# An antibody Fv against a YggT family protein

The target is a YggT family protein from Bacillales: MGSTILQFGQYIFDVYYWLILIAIFGSWFPQFQSSKVGVWVYKLVEPYLNLFRRFIPPLGAIDFSPIIALFAFRFLRGFALEGLRQSLNMIGA

The starting Fv, numbered sequentially along each chain: VH: QVQLQQSGAELVRPGTSVKMSCKAAGYFFLMYDIGWIKQRPGHGLEWIGDISPLYGATNYNEKFKVKATLTADTSSVTAYMQLSSLTSEDSAIYYCTRGYHGIIDYWGQGTLVTVSA VL: DIVMTQSPSSLAMSVGQKVTLSCKSSQSLIHSGFGTNVRAWYQQKPGQSPKMLVYFISLRYSGVPDRFIGSGSGTDFTLTISSVQAEDLADYFCQQADDDTTTFGAGTKLELK

Folding the sequences together gives this model.
């Protein structure tokens, strides 16, 4: 039970990581930005990216906040999954 | 490069409406706000409002809430502002801007609107 | 309603002089998205659109010379040009923004003596 829940958590984080990557690379393609799929990808990713835009304002020609957000996601994933694993161990799952 | 290309000058009569455009290029259109600024000679800069193209959410200056209507079309990567019930006080240069939470770093070239009887 | 008072309204000066432009707001507002004041200075040369000089009170925008110095606290903030150059002759506008509104000062015209 606990191992399955942990694997599901890993899957969710990995899907979101890919959405971030798609958003970053999709920004180079105007057709993607104007598509329904592109709009949905940006709607899903925008809340996370905006956490970093608060500290790294997206000014000038290049917005570096998605790159910083991408690297930070690795640490957030690690902390969240370790916390999940410890919580599952505490309840004997 | 970041570009905001505004539509051409308008000469209109009082009581009519005008709709101007602001075509964006060279950046994440969906991840920035498009704002609109009015400039009259001797009156400085007045903020009209802004729009989030991703959500279609608008935020208006109360002075302009009845006067101006902001829209954005994600498929054409273009923002629009319509001014209604035009008077001589609406004669100005109108800028579209790229911004994020009030920080404005790119301005269009401006659209001159002249309201003349 | 927020009132932005910008002074002076115009100023004539010589190249190399130190110039200080002042802006006072009727309220000191915090933008909830940033947790701080959003205050900026813009330069507008004749026939051109405004350009950002300084944001978040004191941060210089990319490509802006070091002679442009922003400072301020509370309701007061300033733009200082430490040694004015001929290309700095323009109109200058201060700005304050919060979650709901953006307000500009009336402007300062900087002219050559």
């Amino acid at each position: 039970m606990g191992s399955t829940i942990l694997q599901f958590g890993q899957y969710i984080f990995d899907v979101y990581y890919w959405l971030i990557l798609i958003a970053i690379f999709g920004s180079w393609f105007p057709q993607f930005q104007s598509s329904k799929v592109g709009v949905w990808v940006y709607k899903l990713v925008e809340p996370y990216l905006n956490l970093f835009r608060r500290f790294i304002p997206p000014l000038g020609a290049i917005d570096f906040s998605p790159i910083i957000a991408l690297f930070a996601f690795r640490f957030l994933r690690g902390f969240a999954l370790e916390g999940l694993r410890q919580s599952l161990n505490m309840i004997g799952a | 490069q970041v570009q905001l290309q505004q539509s051409g000058a308008e000469l209109v009569r009082p009581g009519t409406s005008v709709k101007m455009s602001c075509k964006a290029a060279g950046y994440f259109f969906l991840m920035y706000d498009i704002g609109w600024i009015k400039q009259r000679p001797g009156h400085g800069l007045e903020w009209i409002g802004d729009i989030s193209p991703l959500y279609g959410a608008t935020n208006y200056n109360e002075k302009f809430k009845v006067k101006a209507t902001l829209t954005a079309d994600t498929s054409s990567v273009t923002a629009y502002m319509q001014l209604s019930s035009l008077t001589s006080e609406d004669s100005a240069i109108y800028y579209c801007t790229r911004g994020y939470h009030g920080i404005i770093d790119y301005w269009g070239q401006g659209t001159l609107v002249t309201v003349s009887a | 309603d927020i009132v932005m008072t910008q002074s002076p309204s115009s100023l004539a000066m010589s190249v190399g002089q130190k110039v200080t432009l002042s802006c006072k707001s009727s309220q000191s507002l915090i933008h909830s998205g940033f947790g701080t004041n959003v205050r900026a200075w813009y330069q507008q040369k004749p026939g051109q659109s405004p350009k950002m000089l300084v944001y978040f009170i004191s941060l210089r925008y990319s490509g802006v010379p070091d002679r442009f110095i922003g400072s301020g606290s509370g309701t007061d903030f300033t733009l200082t040009i430490s040694s004015v150059q001929a290309e700095d002759l323009a109109d200058y506008f201060c700005q304050q923004a919060d979650d709901d509104t953006t307000t500009f000062g009336a402007g300062t015209k900087l002219e050559l003596k």

All structures and binding outcomes here are computed predictions rather than measurements.

## Around the CDR-H1 and CDR-H3 loops

The first design swaps heavy-chain phenylalanine 29 to lysine, heavy-chain tyrosine 32 to phenylalanine and light-chain serine 32 to glutamine. Phe29's backbone hydrogen-bonds to target Gln33, Tyr32 rests on target Pro58 and hydrogen-bonds to its backbone, and Ser32 grazes target Arg54. Is this design predicted to bind worse than its parent, the best design so far?

Yes, far worse, with no reliable placement on the target. Losing the tyrosine hydroxyl may matter, but the swaps cannot be judged separately.

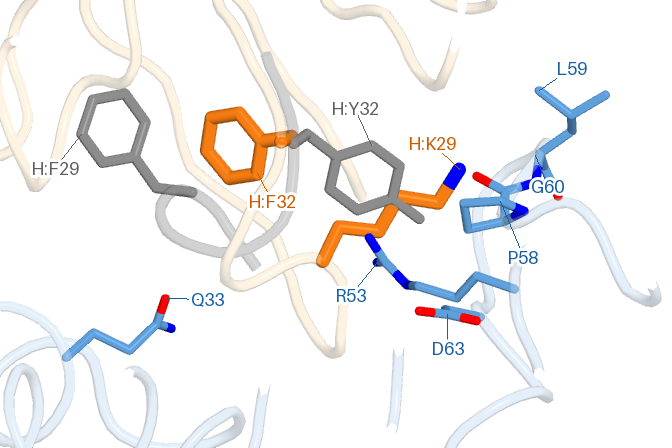
Heavy-chain Phe29 to lysine and Tyr32 to phenylalanine, laid onto the parent's pose near target Gln33 and Pro58, with old side chains gray, new ones orange and target residues blue. Dashes in these pictures mark polar contacts in a single prediction; the text counts only contacts that most of the models share.

Heavy-chain Tyr100 hydrogen-bonds to target Asn50 and lies against Asn50, Arg53 and Pro58. Would swapping tyrosine 100 to arginine hurt binding?

Yes, it is predicted to hurt badly, leaving no convincing complex. Arginine probably replaces the aromatic ring poorly, and it would bring positive charge beside the target's Arg53.

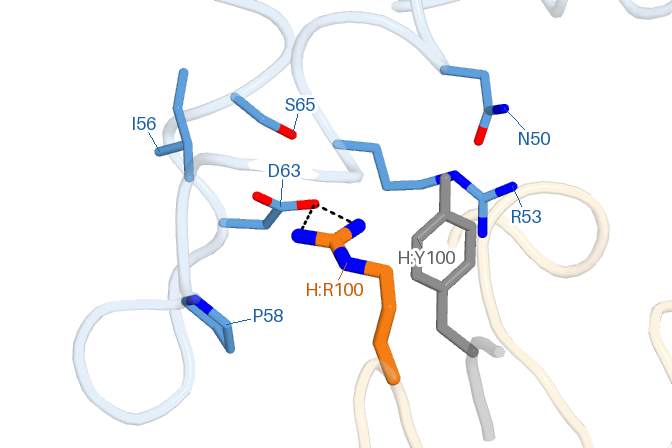
Heavy-chain Tyr100 to arginine, near target Asn50, Arg53 and Pro58.

Heavy-chain Met31 touches target Glu46, Leu49 and Arg53, and its backbone hydrogen-bonds to Arg53. Briefly: methionine 31 to alanine, and binding?

Predicted binding improves, and this design becomes the parent. Ala31 only brushes target Tyr42 and Arg53, but heavy-chain Phe28 gains contact with target Phe32 and Gln33. Perhaps the smaller side chain lets the loop settle more favorably.

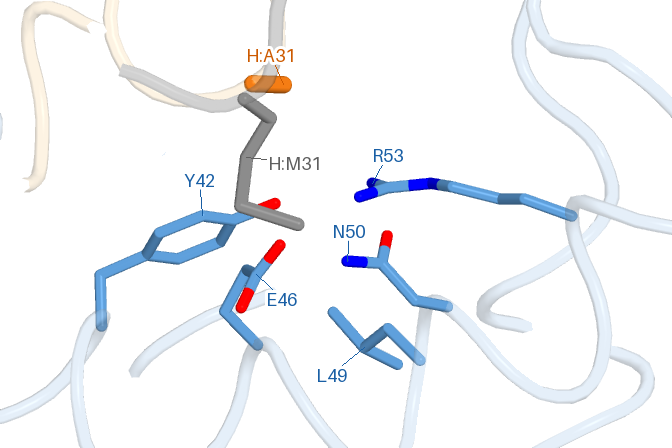
Heavy-chain Met31 to alanine, near target Tyr42, Glu46, Leu49 and Arg53.

Next door, heavy-chain Leu30 nestles against target Gln33, Val39 and Tyr42. True or false: swapping leucine 30 to glycine would cost binding.

True: the predicted loss is large, and no dependable pose emerges. Glycine removes the side chain covering this largely nonpolar patch and may also loosen the loop.

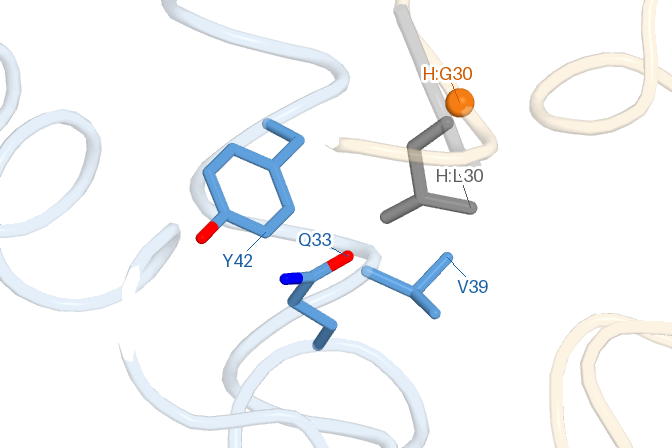
Heavy-chain Leu30 to glycine, near target Gln33, Val39 and Tyr42.

## The light-chain framework and the heavy-chain loops

Light-chain Tyr55, a framework residue, presses against target Leu59. Is a design that swaps tyrosine 55 to glutamine expected to bind worse?

Yes, far worse, and its position on the target is uncertain. A flexible, polar side chain is probably a poor partner for leucine compared with a broad ring.

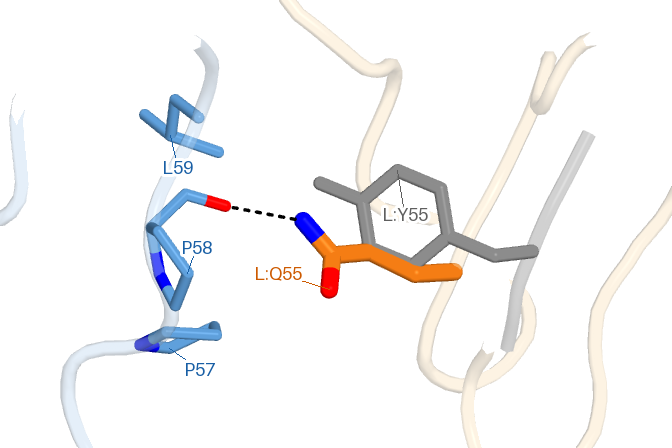
Light-chain Tyr55 to glutamine, near target Pro57, Pro58 and Leu59.

Now take three heavy-chain swaps: leucine 54 to valine, tyrosine 55 to asparagine and arginine 98 to leucine. Leu54 touches target Tyr42, Lys43 and Glu46. Tyr55 lies along Lys43 and Glu46, hydrogen-bonding to the latter, while Arg98 hydrogen-bonds to the backbone of target Gly60. Would these swaps hurt?

Yes, they are predicted to hurt greatly, with no trustworthy pose. The first two shrink side chains facing a target helix and the third removes a hydrogen-bond donor, so any could contribute.

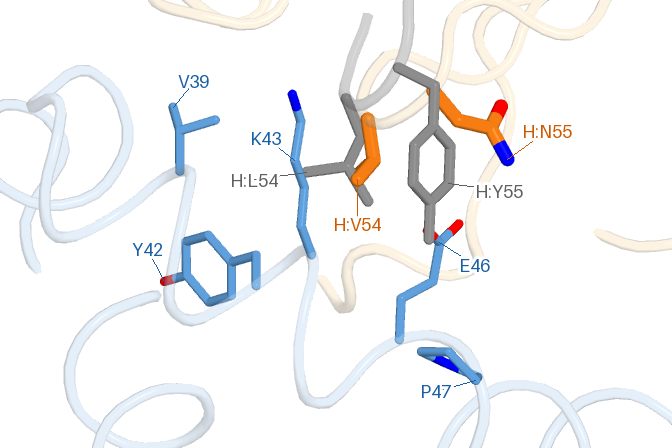
Heavy-chain Leu54 to valine and Tyr55 to asparagine, near target Tyr42, Lys43 and Glu46.

Another heavy-chain design swaps leucine 30 to aspartate, tyrosine 32 to isoleucine and arginine 98 to glutamine. Leu30 covers the target's Val39 and Tyr42 patch, while Tyr32 and Arg98 hydrogen-bond to the target backbone at Pro58 and Gly60. What happens to binding?

It is sharply impaired in the prediction, and the Fv finds no clear placement. A charge on the nonpolar patch could be costly, as could disturbing the hydrogen bonds, but the effects are confounded.

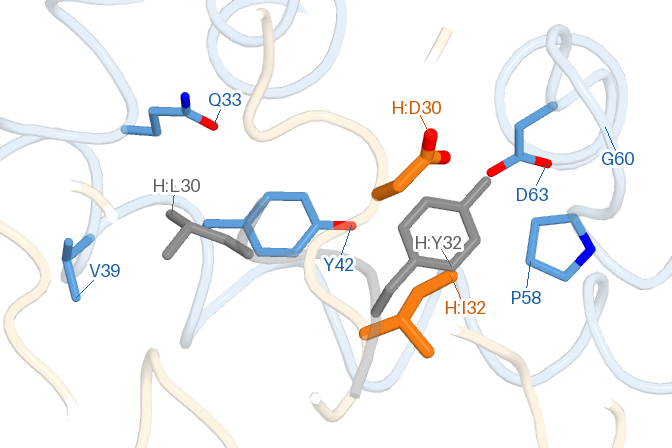
Heavy-chain Leu30 to aspartate and Tyr32 to isoleucine, laid onto the parent's pose near target Val39, Tyr42 and Pro58.

## Across both chains' loops

In CDR-L1, light-chain Gly33 hydrogen-bonds through its backbone to target Arg54. True or false: swapping glycine 33 to tyrosine would cost binding.

False; it gains predicted binding and becomes the parent. Tyr33 keeps that bond, lies against target Asn50 and Arg54, and hydrogen-bonds to the backbone of both. The ring and hydroxyl seem to use surface that glycine cannot reach.

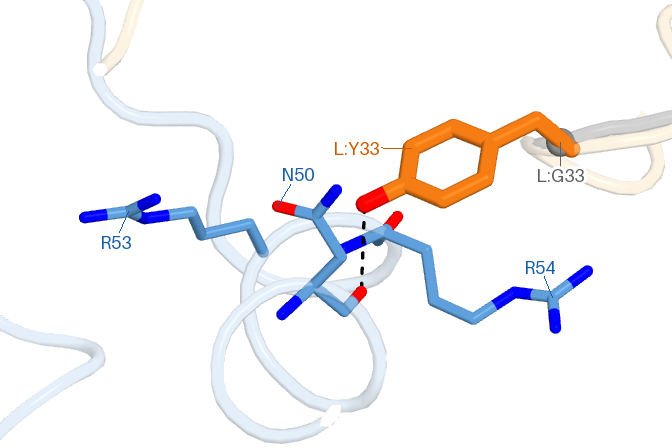
Light-chain Gly33 to tyrosine, near target Asn50, Arg53 and Arg54.

Return to heavy-chain Leu54, against target Tyr42, Lys43 and Glu46. Is a design that swaps only leucine 54 to threonine worse at binding?

No, it is predicted to be about equivalent, and the parent stays. Thr54 reaches only Lys43, which suggests that leucine's other contacts contribute little.

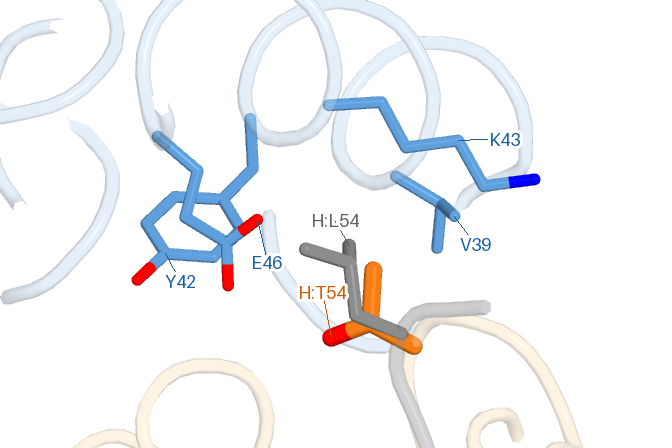
Heavy-chain Leu54 to threonine, near target Tyr42, Lys43 and Glu46.

Heavy-chain Ile103 leans on target Leu59. Would swapping isoleucine 103 to methionine hurt?

No real effect is expected, so isoleucine stays. Met103 touches target Pro57 as well as Leu59. Both side chains presumably suit this nonpolar spot, and the extra reach brings no evident gain.

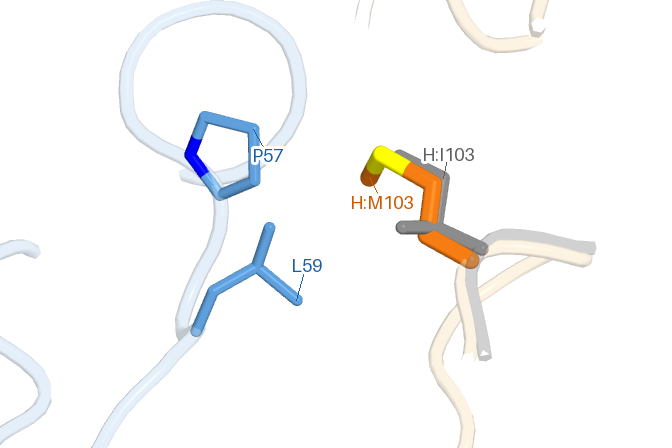
Heavy-chain Ile103 to methionine, near target Pro57 and Leu59.

Consider heavy-chain phenylalanine 28 to threonine, phenylalanine 29 to tyrosine and tyrosine 55 to alanine together. Phe28 touches target Ser27, Phe32, Gln33 and Tyr42, Phe29's backbone bonds to Gln33, and Tyr55 meets Lys43 and Glu46. In brief, what does this do to binding?

Little, by prediction, and the parent stands. Thr28 retains Ser27 and Tyr42, and Tyr29 keeps the backbone bond. Ala55 has no lasting contact, and heavy-chain Leu30 loses Gln33. With heavy-chain positions 54 and 55 each tolerating smaller residues, suspicion for their earlier joint loss shifts toward the accompanying Arg98 swap, though that is never tested alone.

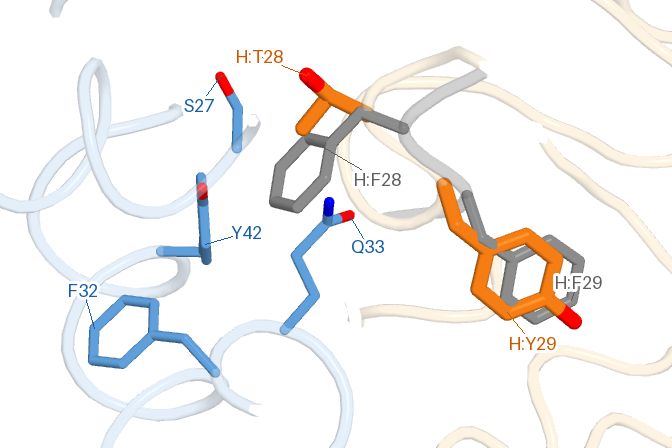
Heavy-chain Phe28 to threonine and Phe29 to tyrosine, near target Ser27, Phe32, Gln33 and Tyr42.

The next design swaps heavy-chain phenylalanine 29 to aspartate, heavy-chain leucine 30 to glutamine and light-chain serine 32 to tryptophan. Phe29 and Ser32 make backbone hydrogen bonds to target Gln33 and Arg54 respectively, and Leu30 covers Gln33, Val39 and Tyr42. True or false: this would cost binding.

True, much predicted binding is lost, and no credible complex forms. Every design replacing Leu30 fares this way, which fits a need for nonpolar bulk there, although the other swaps may share the blame.

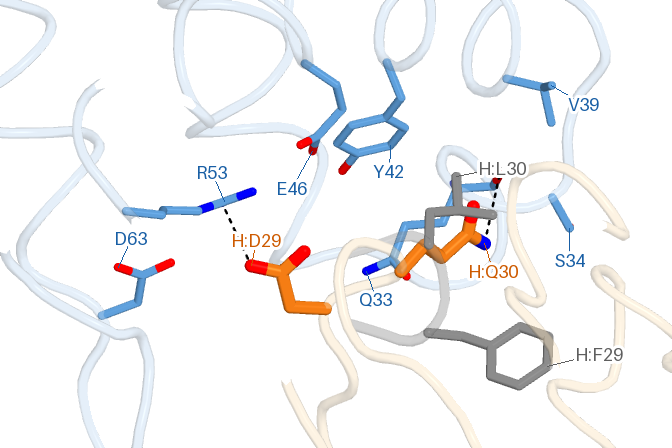
Heavy-chain Leu30 to glutamine and Phe29 to aspartate, near target Gln33, Val39 and Tyr42.

Take light-chain Ser32 alone, with its backbone bond to target Arg54. Does swapping serine 32 to asparagine make a worse binder?

No, the prediction is about level, and serine stays. Asn32 only skims Arg54, so that hydrogen bond appears dispensable.

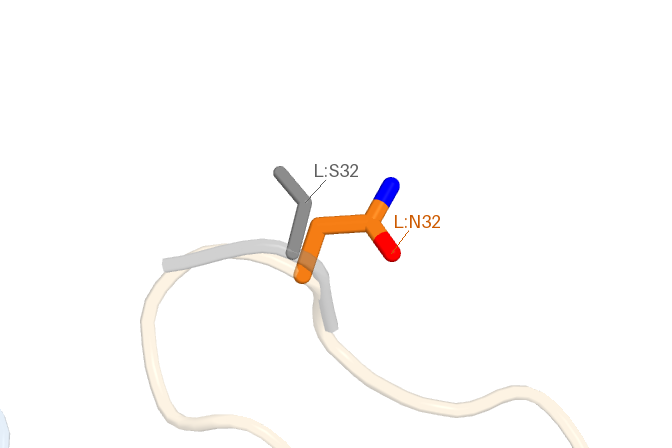
Light-chain Ser32 to asparagine, with no target residue close enough to draw.

Now combine heavy-chain serine 52 to asparagine, heavy-chain isoleucine 103 to leucine and light-chain leucine 59 to asparagine. Of the old residues, only Ile103 holds a steady contact, with the target's Leu59. Would these swaps hurt?

No, they are predicted to help, and all three pass into the new parent. Leu103 touches target Pro57 and Leu59, while neither asparagine makes a lasting contact. Heavy-chain Tyr55 stops resting against target Glu46 but keeps its hydrogen bond. Methionine at 103 reaches the same residues without benefit, so the contacts do not explain the gain, and no single swap earns the credit.

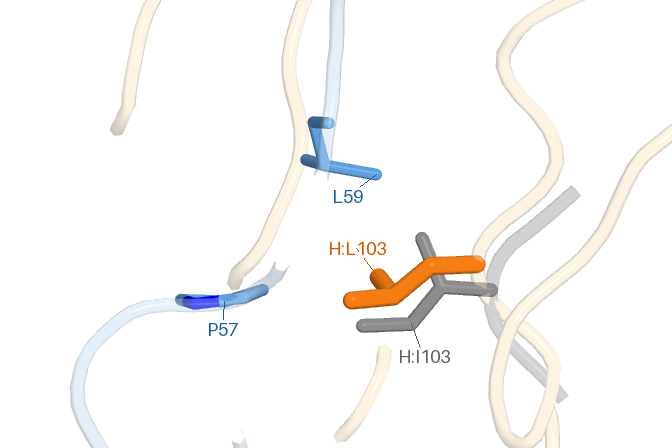
Heavy-chain Ile103 to leucine, near target Pro57 and Leu59.

## In and around CDR-L1

Light-chain Phe34 sits against target Arg54 and Pro57. Briefly: phenylalanine 34 to tyrosine, and binding?

There is no clear predicted effect, so the swap is left behind. Tyr34 keeps Arg54 but loses Pro57, while heavy-chain Tyr55 settles back against target Glu46. The added hydroxyl finds no bonding partner on the target, and either ring seems adequate.

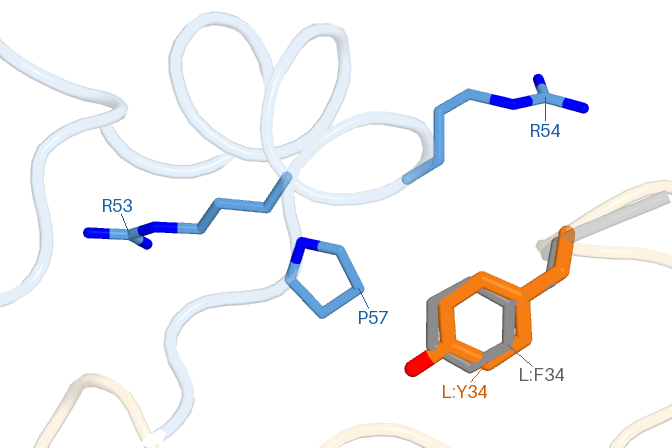
Light-chain Phe34 to tyrosine, near target Arg53, Arg54 and Pro57.

Light-chain Asn37 has no stable contact with the target. True or false: swapping asparagine 37 to threonine would cost binding.

False; predicted binding is retained without improving, and the parent stays. Thr37 also makes no stable contact, which probably explains the indifference.

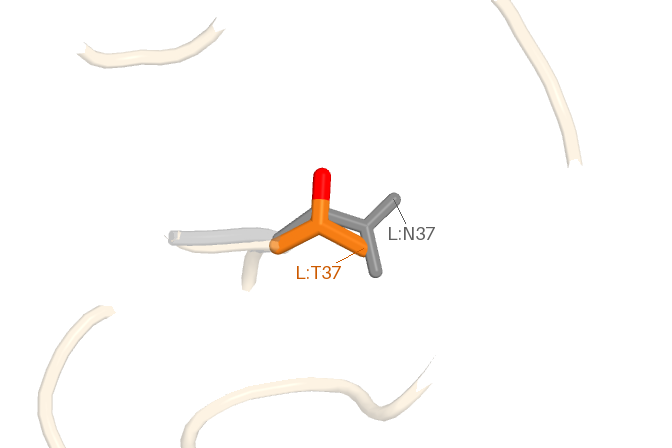
Light-chain Asn37 to threonine, with no target residue close enough to draw.

Another design joins heavy-chain histidine 101 to glycine, light-chain leucine 29 to valine and light-chain phenylalanine 34 to tyrosine. Only Phe34 consistently touches the target, at Arg54 and Pro57. Is this design worse at binding?

No, it is computed to be about the same, and it is not adopted. Tyr34 again keeps only Arg54, and Gly101 and Val29 make no steady contact, so the additional swaps appear to add little.

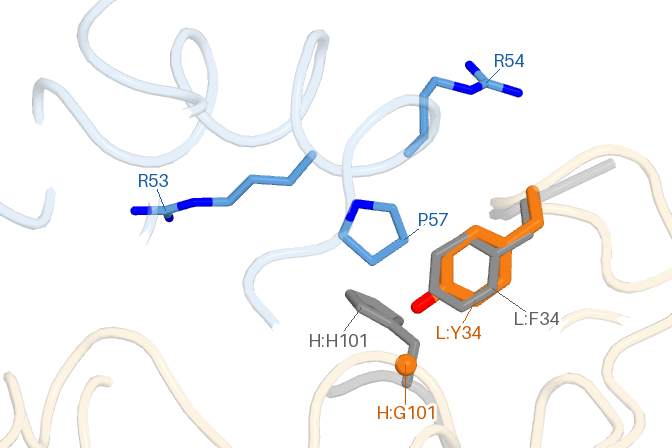
Light-chain Phe34 to tyrosine and heavy-chain His101 to glycine, with target Arg53, Arg54 and Pro57.

Light-chain Arg39 makes no persistent contact with the target. Would swapping arginine 39 to leucine hurt?

No, the prediction shows little change, and arginine stays. Leu39 does not engage the target either, so the lost charge is probably too remote to matter.

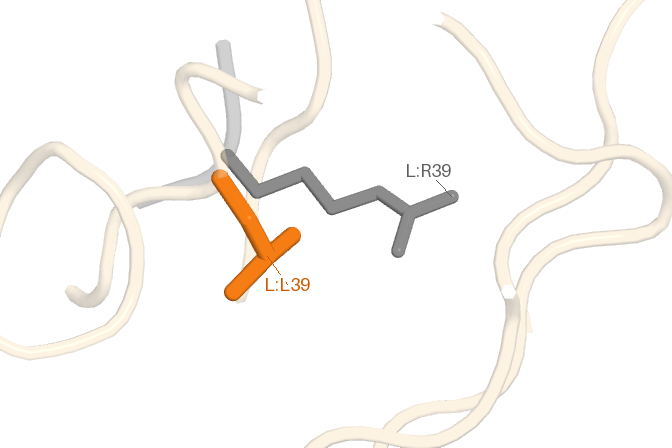
Light-chain Arg39 to leucine, with no target residue close enough to draw.

## The whole interface

The best design carries heavy-chain Ala31, Asn52 and Leu103 with light-chain Tyr33 and Asn59. It is predicted to bind far better than the starting Fv, though its modelled interface is only moderately confident.

Its sequence is: VH: QVQLQQSGAELVRPGTSVKMSCKAAGYFFLAYDIGWIKQRPGHGLEWIGDINPLYGATNYNEKFKVKATLTADTSSVTAYMQLSSLTSEDSAIYYCTRGYHGLIDYWGQGTLVTVSA VL: DIVMTQSPSSLAMSVGQKVTLSCKSSQSLIHSYFGTNVRAWYQQKPGQSPKMLVYFISNRYSGVPDRFIGSGSGTDFTLTISSVQAEDLADYFCQQADDDTTTFGAGTKLELK

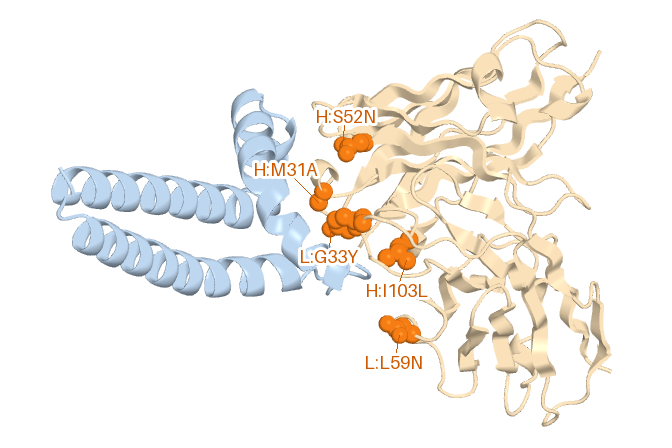
The final complex, with the target pale blue, the binder pale orange and side chains that differ from the start as orange spheres.

So what does this target want? The predictions favor nonpolar bulk at heavy-chain 30, against target Val39 and Tyr42, with a small residue beside it at 31. They favor tyrosines at heavy-chain 100 and light-chain 33, offering rings and hydrogen bonds around target Asn50, Arg53 and Arg54.

At the target loop from Pro57 to Gly60, they favor the ring of light-chain Tyr55 and a nonpolar side chain at heavy-chain 103. Heavy-chain Tyr32 and Arg98 hydrogen-bond to that loop's backbone and look worth keeping, although they are changed only alongside other swaps. Heavy-chain Asp105 and Tyr106 and light-chain Phe56 and Tyr61 also touch the loop but remain untested.

Heavy-chain 28, 54 and 55 appear more forgiving, and light-chain 34 accepts phenylalanine or tyrosine. The predictions argue against glycine, and probably polar or charged residues, at heavy-chain 30, against arginine at heavy-chain 100, and against glutamine at light-chain 55.